Shaping a minibinder for a Thalassospira DUF2750 domain-containing protein

This site on the DUF2750 domain-containing protein from Thalassospira poses a mixed chemical problem: a binder must cover tryptophan rings and small strand residues while accommodating nearby acidic groups, which are costly to remove from water. All structures and binding outcomes here are computed rather than measured.

Target sequence: MTNSHQNTTPRDIRYQYFIENVIAWEGVWALYNNGWLICPGEGEQRFCPFFASRDHAMAWNESAQTGYIPTAITLIELTENLLPDLARHQIEPGISPTGDDGPILPGHDPLHHDLIAALKRSIAGSAS

Starting 75-residue minibinder: EEEELLAFYRRLISGFRRSRTLRRIFRDAVEEDGEVDEEEIERRIEEYADNPQLAEFYKGLLAQFLFLRRELFGQ

Modelled complex:
């Protein structure tokens, strides 16, 4: 995914927008109700959705009637606790699903790598 | 479960402490005595957030923090 900057698709744009905002706010939005929302994917796959903004999480959740609420999560909580926990339970991080397009599924390690790489670029740019 | 909520709360506080900006906004939460002035935190959010989306994110963290305190400590 990170190596495909030269072949930009709408999904690649959505993913890069997510990465940029996560680093900018140092956090993400997810959906919480006594635990994080876990959605069925294709086949037996399951995913936990993450969003760059509260509005995106609200739009995806359409049915606030389920009791799930957009909930802010720090970047540290995501990278150091939630992503490892999702990996242990074989639940994919599902990035920025929309009503018309499903989540981007980068995998646990690639997502972690992309977040760390983006953070390092942000720090290097700030220090220079 | 209360054990899981407590762990989440502790990690939230750790996250505040490890970010320069969040540590400043949520100073009350990370300091030893633990007294929390919600109105002061809201004021700091308005002071430090440079745009509405960032302010919304910090308010989301405040809401989660207050929720966990209520569930764990009845406050």
């Amino acid at each position: 995914m990170t190596n495909s900057h030269q072949n930009t698709t709408p999904r690649d744009i959505r993913y890069q927008y997510f990465i940029e905002n996560v680093i900018a706010w140092e956090g993400v939005w997810a959906l919480y109700n006594n635990g994080w929302l876990i959605c069925p994917g294709e086949g037996e796959q399951r995913f936990c959705p993450f969003f760059a903004s509260r509005d995106h999480a609200m739009a995806w959740n359409e049915s606030a009637q389920t009791g799930y609420i957009p909930t802010a999560i720090t970047l540290i909580e995501l990278t150091e606790n939630l992503l490892p926990d999702l990996a242990r339970h074989q639940i994919e991080p599902g990035i920025s699903p929309t009503g018309d397009d499903g989540p981007i599924l980068p995998g646990h390690d690639p997502l972690h790598h992309d977040l760390i790489a983006a953070l390092k670029r942000s720090i290097a740019g700030s220090a220079s | 479960e209360e054990e899981e909520l407590l762990a989440f709360y502790r990690r939230l506080i750790s996250g505040f402490r490890r970010s320069r900006t969040l540590r400043r906004i949520f100073r009350d939460a990370v300091e030893e005595d633990g007294e929390v002035d919600e109105e002061e935190i809201e004021r700091r959010i308005e002071e430090y957030a440079d745009n509405p989306q960032l302010a919304e994110f910090y308010k989301g963290l405040l809401a989660q923090f207050l929720f966990l305190r209520r569930e764990l400590f009845g406050q």

At the start, binder helix 4 lies against target W25, W29 and the strand from T71 to T74, while binder helix 1 reaches target Y32, W36, I76, E77, E80 and N81. Each mutant is made from and compared with the working design, the best one so far.

Should G15→S be considered a gain-of-binding mutation?

Result: Yes, it is predicted to gain binding. Glycine at this helix 1 position has no lasting contact, whereas serine rests against target T74 and hydrogen-bonds to it. A short hydroxyl side chain seems well matched to the threonine. S15 joins the working design.

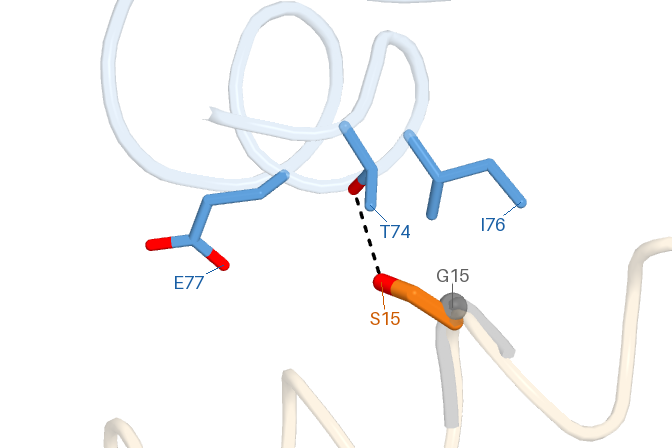
G15→S beside target T74, I76 and E77, with the old side chain gray, the new one orange and target residues blue. The close-ups each come from a single predicted structure, whose polar contacts are dashed; the text counts only contacts that most of the models share.

Up, down or flat: how does S19→L affect binding?

Result: Sharply down, in the prediction. The binder's loop serine only grazes target E26, and with leucine no reliable binding arrangement emerges. A larger, nonpolar group may fit poorly beside that carboxylate. S19 stays.

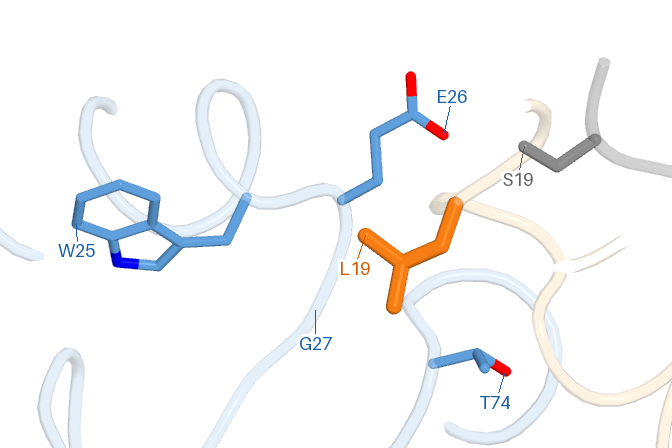
S19→L laid onto the earlier design's pose, with target W25, E26, G27 and T74.

What is the effect of R69→Y on binding?

Result: Very unfavourable, as predicted binding suffers greatly. Binder R69, in helix 4, makes no persistent contact with the target, yet the tyrosine mutant cannot be placed with confidence. The contacts do not explain this, and R69 stays.

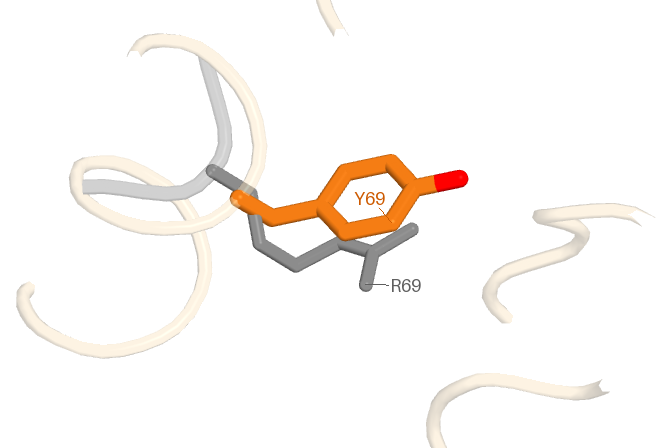
R69→Y laid onto the earlier design's pose, with no target residue near enough to draw.

Would the L61→Y mutant lose grip on the target?

Result: Yes, its modelled grip loosens greatly. From helix 4, leucine sits against target A72 and T74. Tyrosine also reaches target I73, but binder F57 loses target I73 and E26 while gaining V28, and binder N51 meets target W25. The bulkier ring may disturb the seating of its neighbour. L61 is retained.

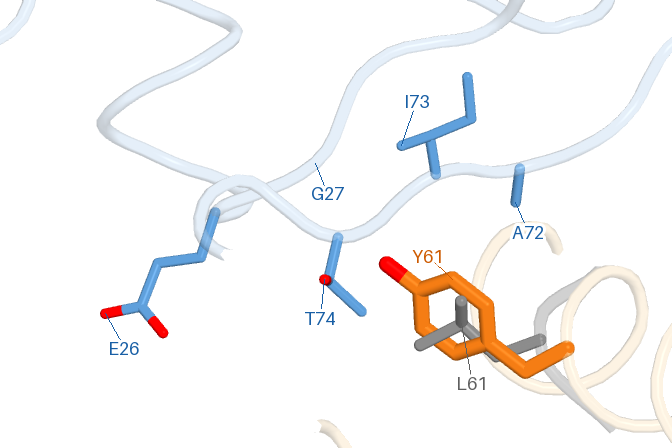
L61→Y with target E26, G27, A72, I73 and T74.

Does L54→K make the binder bind better?

Result: Yes, predicted binding goes up. Leucine in helix 4 touches target W25, while lysine touches both A24 and W25. Binder Y58 also settles against W25, although binder F8 and Q64 leave target W36 and T71, respectively. Lysine plausibly lays its carbon chain along the ring while its charge stays hydrated. K54 is carried forward.

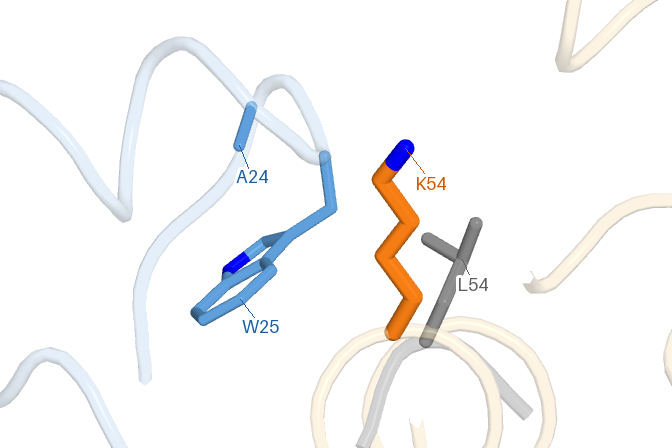
L54→K with target A24 and W25.

How would R11→E change the binder's engagement with the target?

Result: It weakens predicted engagement. Arginine in helix 1 forms a salt bridge with target E77 and leans on N81. Glutamate adds a hydrogen bond to N81, and binder F8 and Q64 regain their lost contacts, but a negative charge now faces E77. Repulsion probably outweighs those gains, and R11 stays.

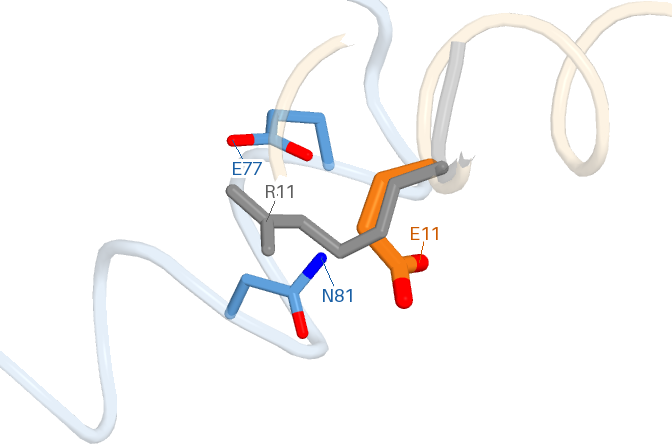
R11→E with target E77 and N81.

Should F57→L count as a gain-of-binding mutation?

Result: No, it is predicted to lose binding. This helix 4 phenylalanine spans target W25 through W29, plus A72 and I73. Leucine keeps only W25, G27 and W29. Binder S15 and L61 pick up target I76 and I73, but binder K54 and Y58 lose target A24 and W25, respectively. The broad ring appears to bridge the strands in a way leucine cannot, and F57 remains.

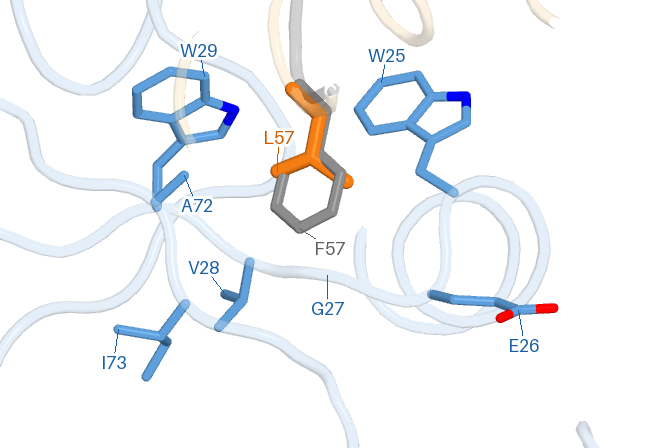
F57→L with target W25 through W29, A72 and I73.

Does S15→K send binding up, down or leave it flat?

Result: Down, by a large predicted margin. Binder S15 hydrogen-bonds to target T74, whereas the lysine mutant has no dependable bound position. Lysine is probably too long to replace that close contact, despite the acidic residues nearby. S15 stays.

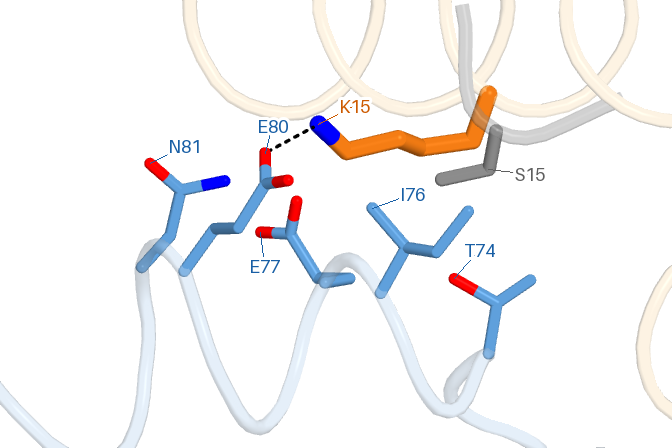
S15→K with target T74, I76, E77, E80 and N81.

How should the combined effect of R27→L, G60→A and Q64→R be characterised?

Result: Favourable, as computed binding improves. In helix 4, G60 scarcely meets target W29 and A72, while alanine sets its methyl against W29. Binder Q64 only brushes target T71, while arginine hydrogen-bonds to the A72 backbone and forms a salt bridge with E77. That glutamate loses its contact with binder F8 and its bridge to binder R11. Binder position 27, in helix 2, has no stable contact before or after. The helix 4 changes look the likelier contributors, but no mutant separates them. All three enter the working design.

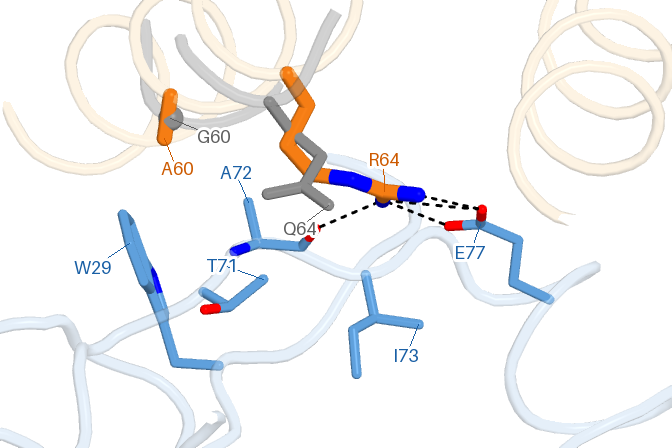
Q64→R and G60→A with target W29, T71, A72, I73 and E77.

If L22→G were made, would the binder lose grip?

Result: Yes, its grip is expected to loosen. Leucine in helix 2 just skims target T74, and glycine makes no lasting contact. Binder S19 loses a hydrogen bond to target E26, although binder F8 and S15 gain target W36 and I76. Flexible glycine may unsettle the helix and its adjoining loop. L22 is kept.

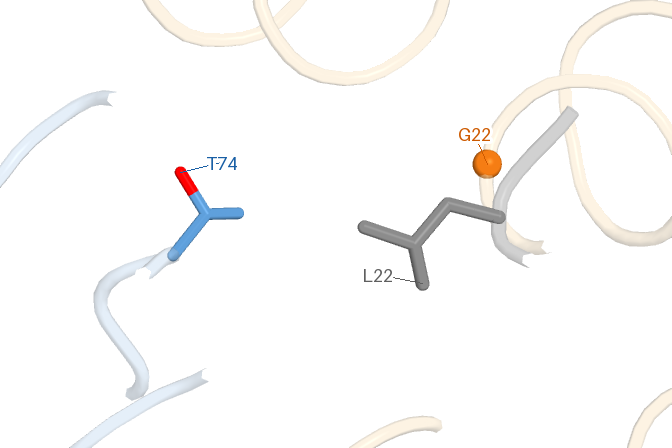
L22→G with target T74.

Do Q53→M, K54→W and R64→W together make the binder bind better?

Result: No, it is predicted to bind far worse, with no trustworthy placement. In helix 4, Q53 and K54 lie against target W25, while R64 bonds to target A72 and E77. Tryptophan cannot supply that salt bridge, and added bulk may crowd W25, but the blame cannot be divided. None is kept.

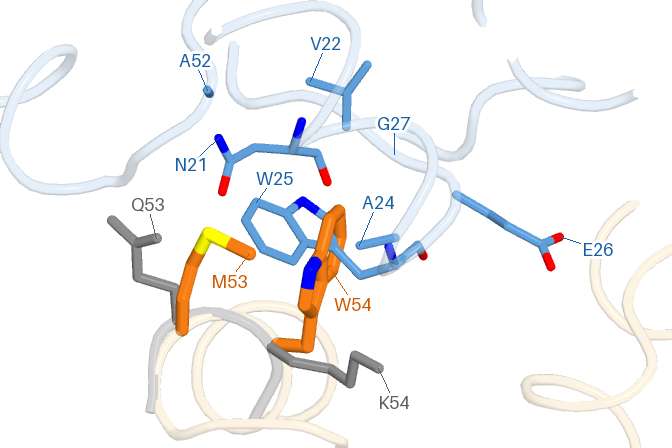
Q53→M and K54→W laid onto the earlier design's pose, with target residues including N21, A24, W25 and E26.

How would S15→T, R18→K and K54→N change engagement?

Result: They greatly weaken modelled engagement, leaving the bound arrangement uncertain. Beforehand, binder S15 bonds to target T74, binder R18 in helix 1 rests on target I76 and pairs with E80, and binder K54 covers target A24 and W25. Added branching at 15 or shorter reach at 18 or 54 could each matter. The working design is unchanged.

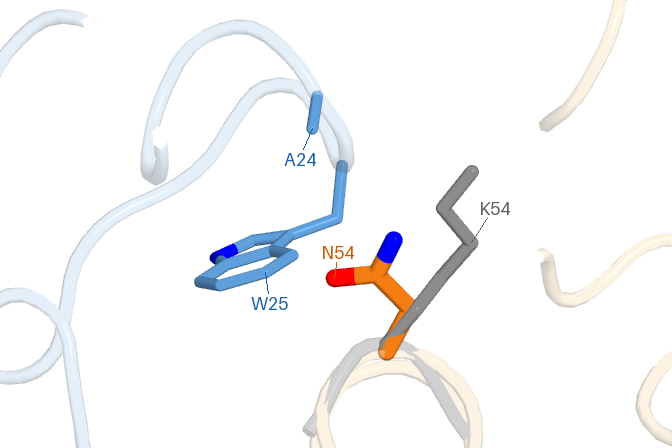
K54→N laid onto the earlier design's pose, with target A24 and W25.

Should the mutant with F8→L, E56→R and F57→N be considered a gain in binding?

Result: No, the predicted loss is large, and no convincing complex emerges. Binder F8, in helix 1, has only glancing contact with target Y32 and E77. Binder E56, in helix 4, lies against target W29 and R54 near D55, so arginine might trade one charge repulsion for another. Losing the binder's F57 ring is a plausible cause, given the leucine mutant, but is not isolated here. All three are dropped.

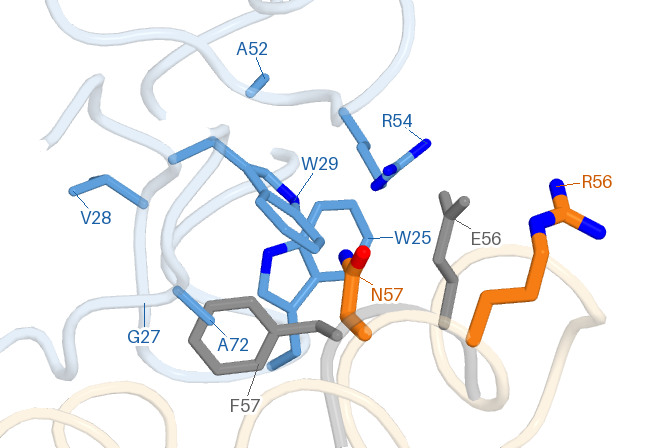
F57→N and E56→R laid onto the earlier design's pose, with target residues including W25, W29, R54 and A72.

Up, down or flat: what do R11→H, L22→N and F57→Y do to binding?

Result: Far down, as computed. Binder position 11 still touches target N81, and binder position 22 still grazes target T74. Tyrosine at 57 loses target V28 and I73, the binder shifts, and its Y58 leaves target W25. The added hydroxyl may be hard to bury, though the other mutations could contribute. None is adopted.

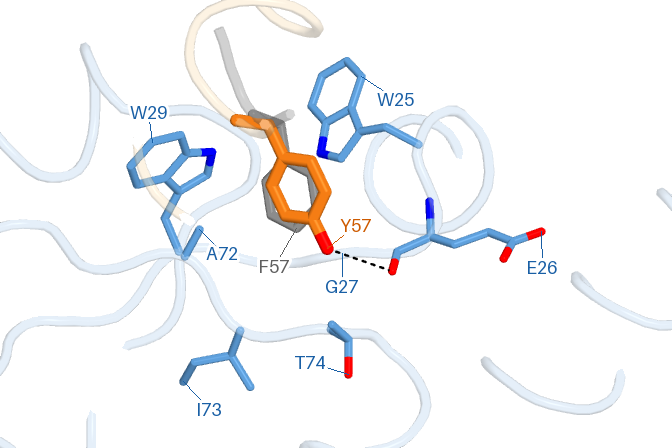
F57→Y with target W25, E26, G27, W29, A72, I73 and T74.

What effect does Y58→F have on binding?

Result: Neutral, with predicted binding essentially unaltered. Either ring at this helix 4 position rests against target W25, suggesting that the hydroxyl matters little. A new hydrogen bond from binder E4 to target Y32 brings no clear benefit, and Y58 stays.

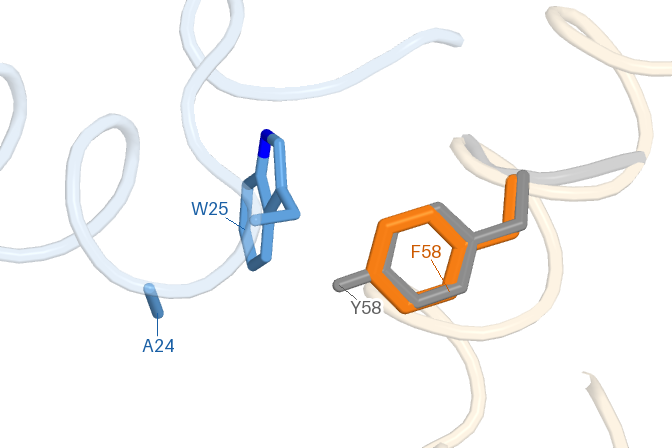
Y58→F with target A24 and W25.

Would the R11→Q mutant lose grip on the target?

Result: No, its predicted grip stays about the same. Both side chains touch target N81. With binder R64 now pairing with target E77, a positive charge at binder position 11 seems dispensable, and neutral glutamine avoids the repulsion suggested for glutamate. R11 remains.

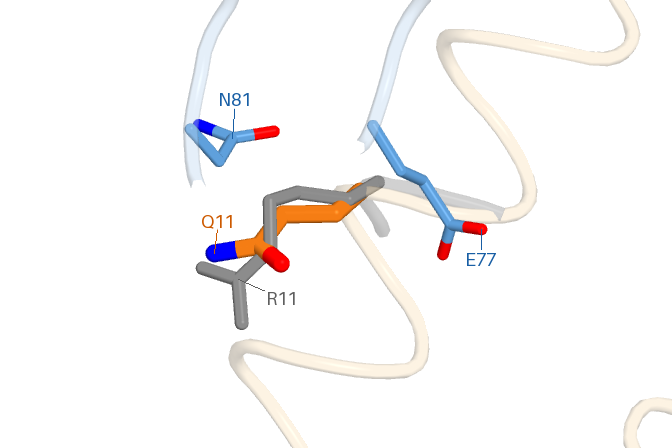
R11→Q with target E77 and N81.

The best design overall carries G15→S, R27→L, L54→K, G60→A and Q64→R. It is predicted to bind far better than the starting design, with a confidently modelled interface.

Final sequence: EEEELLAFYRRLISSFRRSRTLRRIFLDAVEEDGEVDEEEIERRIEEYADNPQKAEFYKALLARFLFLRRELFGQ

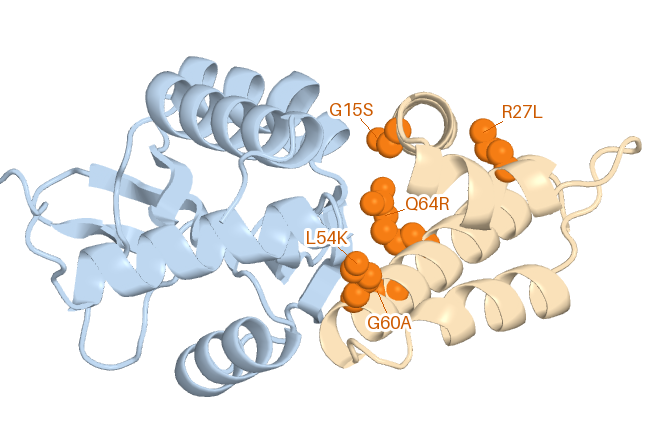
The whole final complex, with the target pale blue, the binder pale orange and side chains that differ from the start as orange spheres.

The predictions favour an interface centred on phenylalanine at binder position 57, spanning target W25, G27, V28, W29, A72 and I73, with leucine at binder position 61 against target A72 and T74. Around target W25 they favour binder K54, alongside Q53 and either tyrosine or phenylalanine at 58. Binder A60 against target W29 and binder R64 bonded to target A72 and E77 are supported as a group with binder L27. In helix 1, the favoured design places the small hydroxyl of S15 at target T74 and keeps R18 paired with target E80, while binder position 11 accepts arginine or glutamine.

The predictions argue against an acid facing target E77, leucine at binder position 57, and bulkier replacements such as lysine at 15, leucine at 19 or tyrosine at 61. They also favour keeping binder L22 and R69, even though these have little or no contact with the target.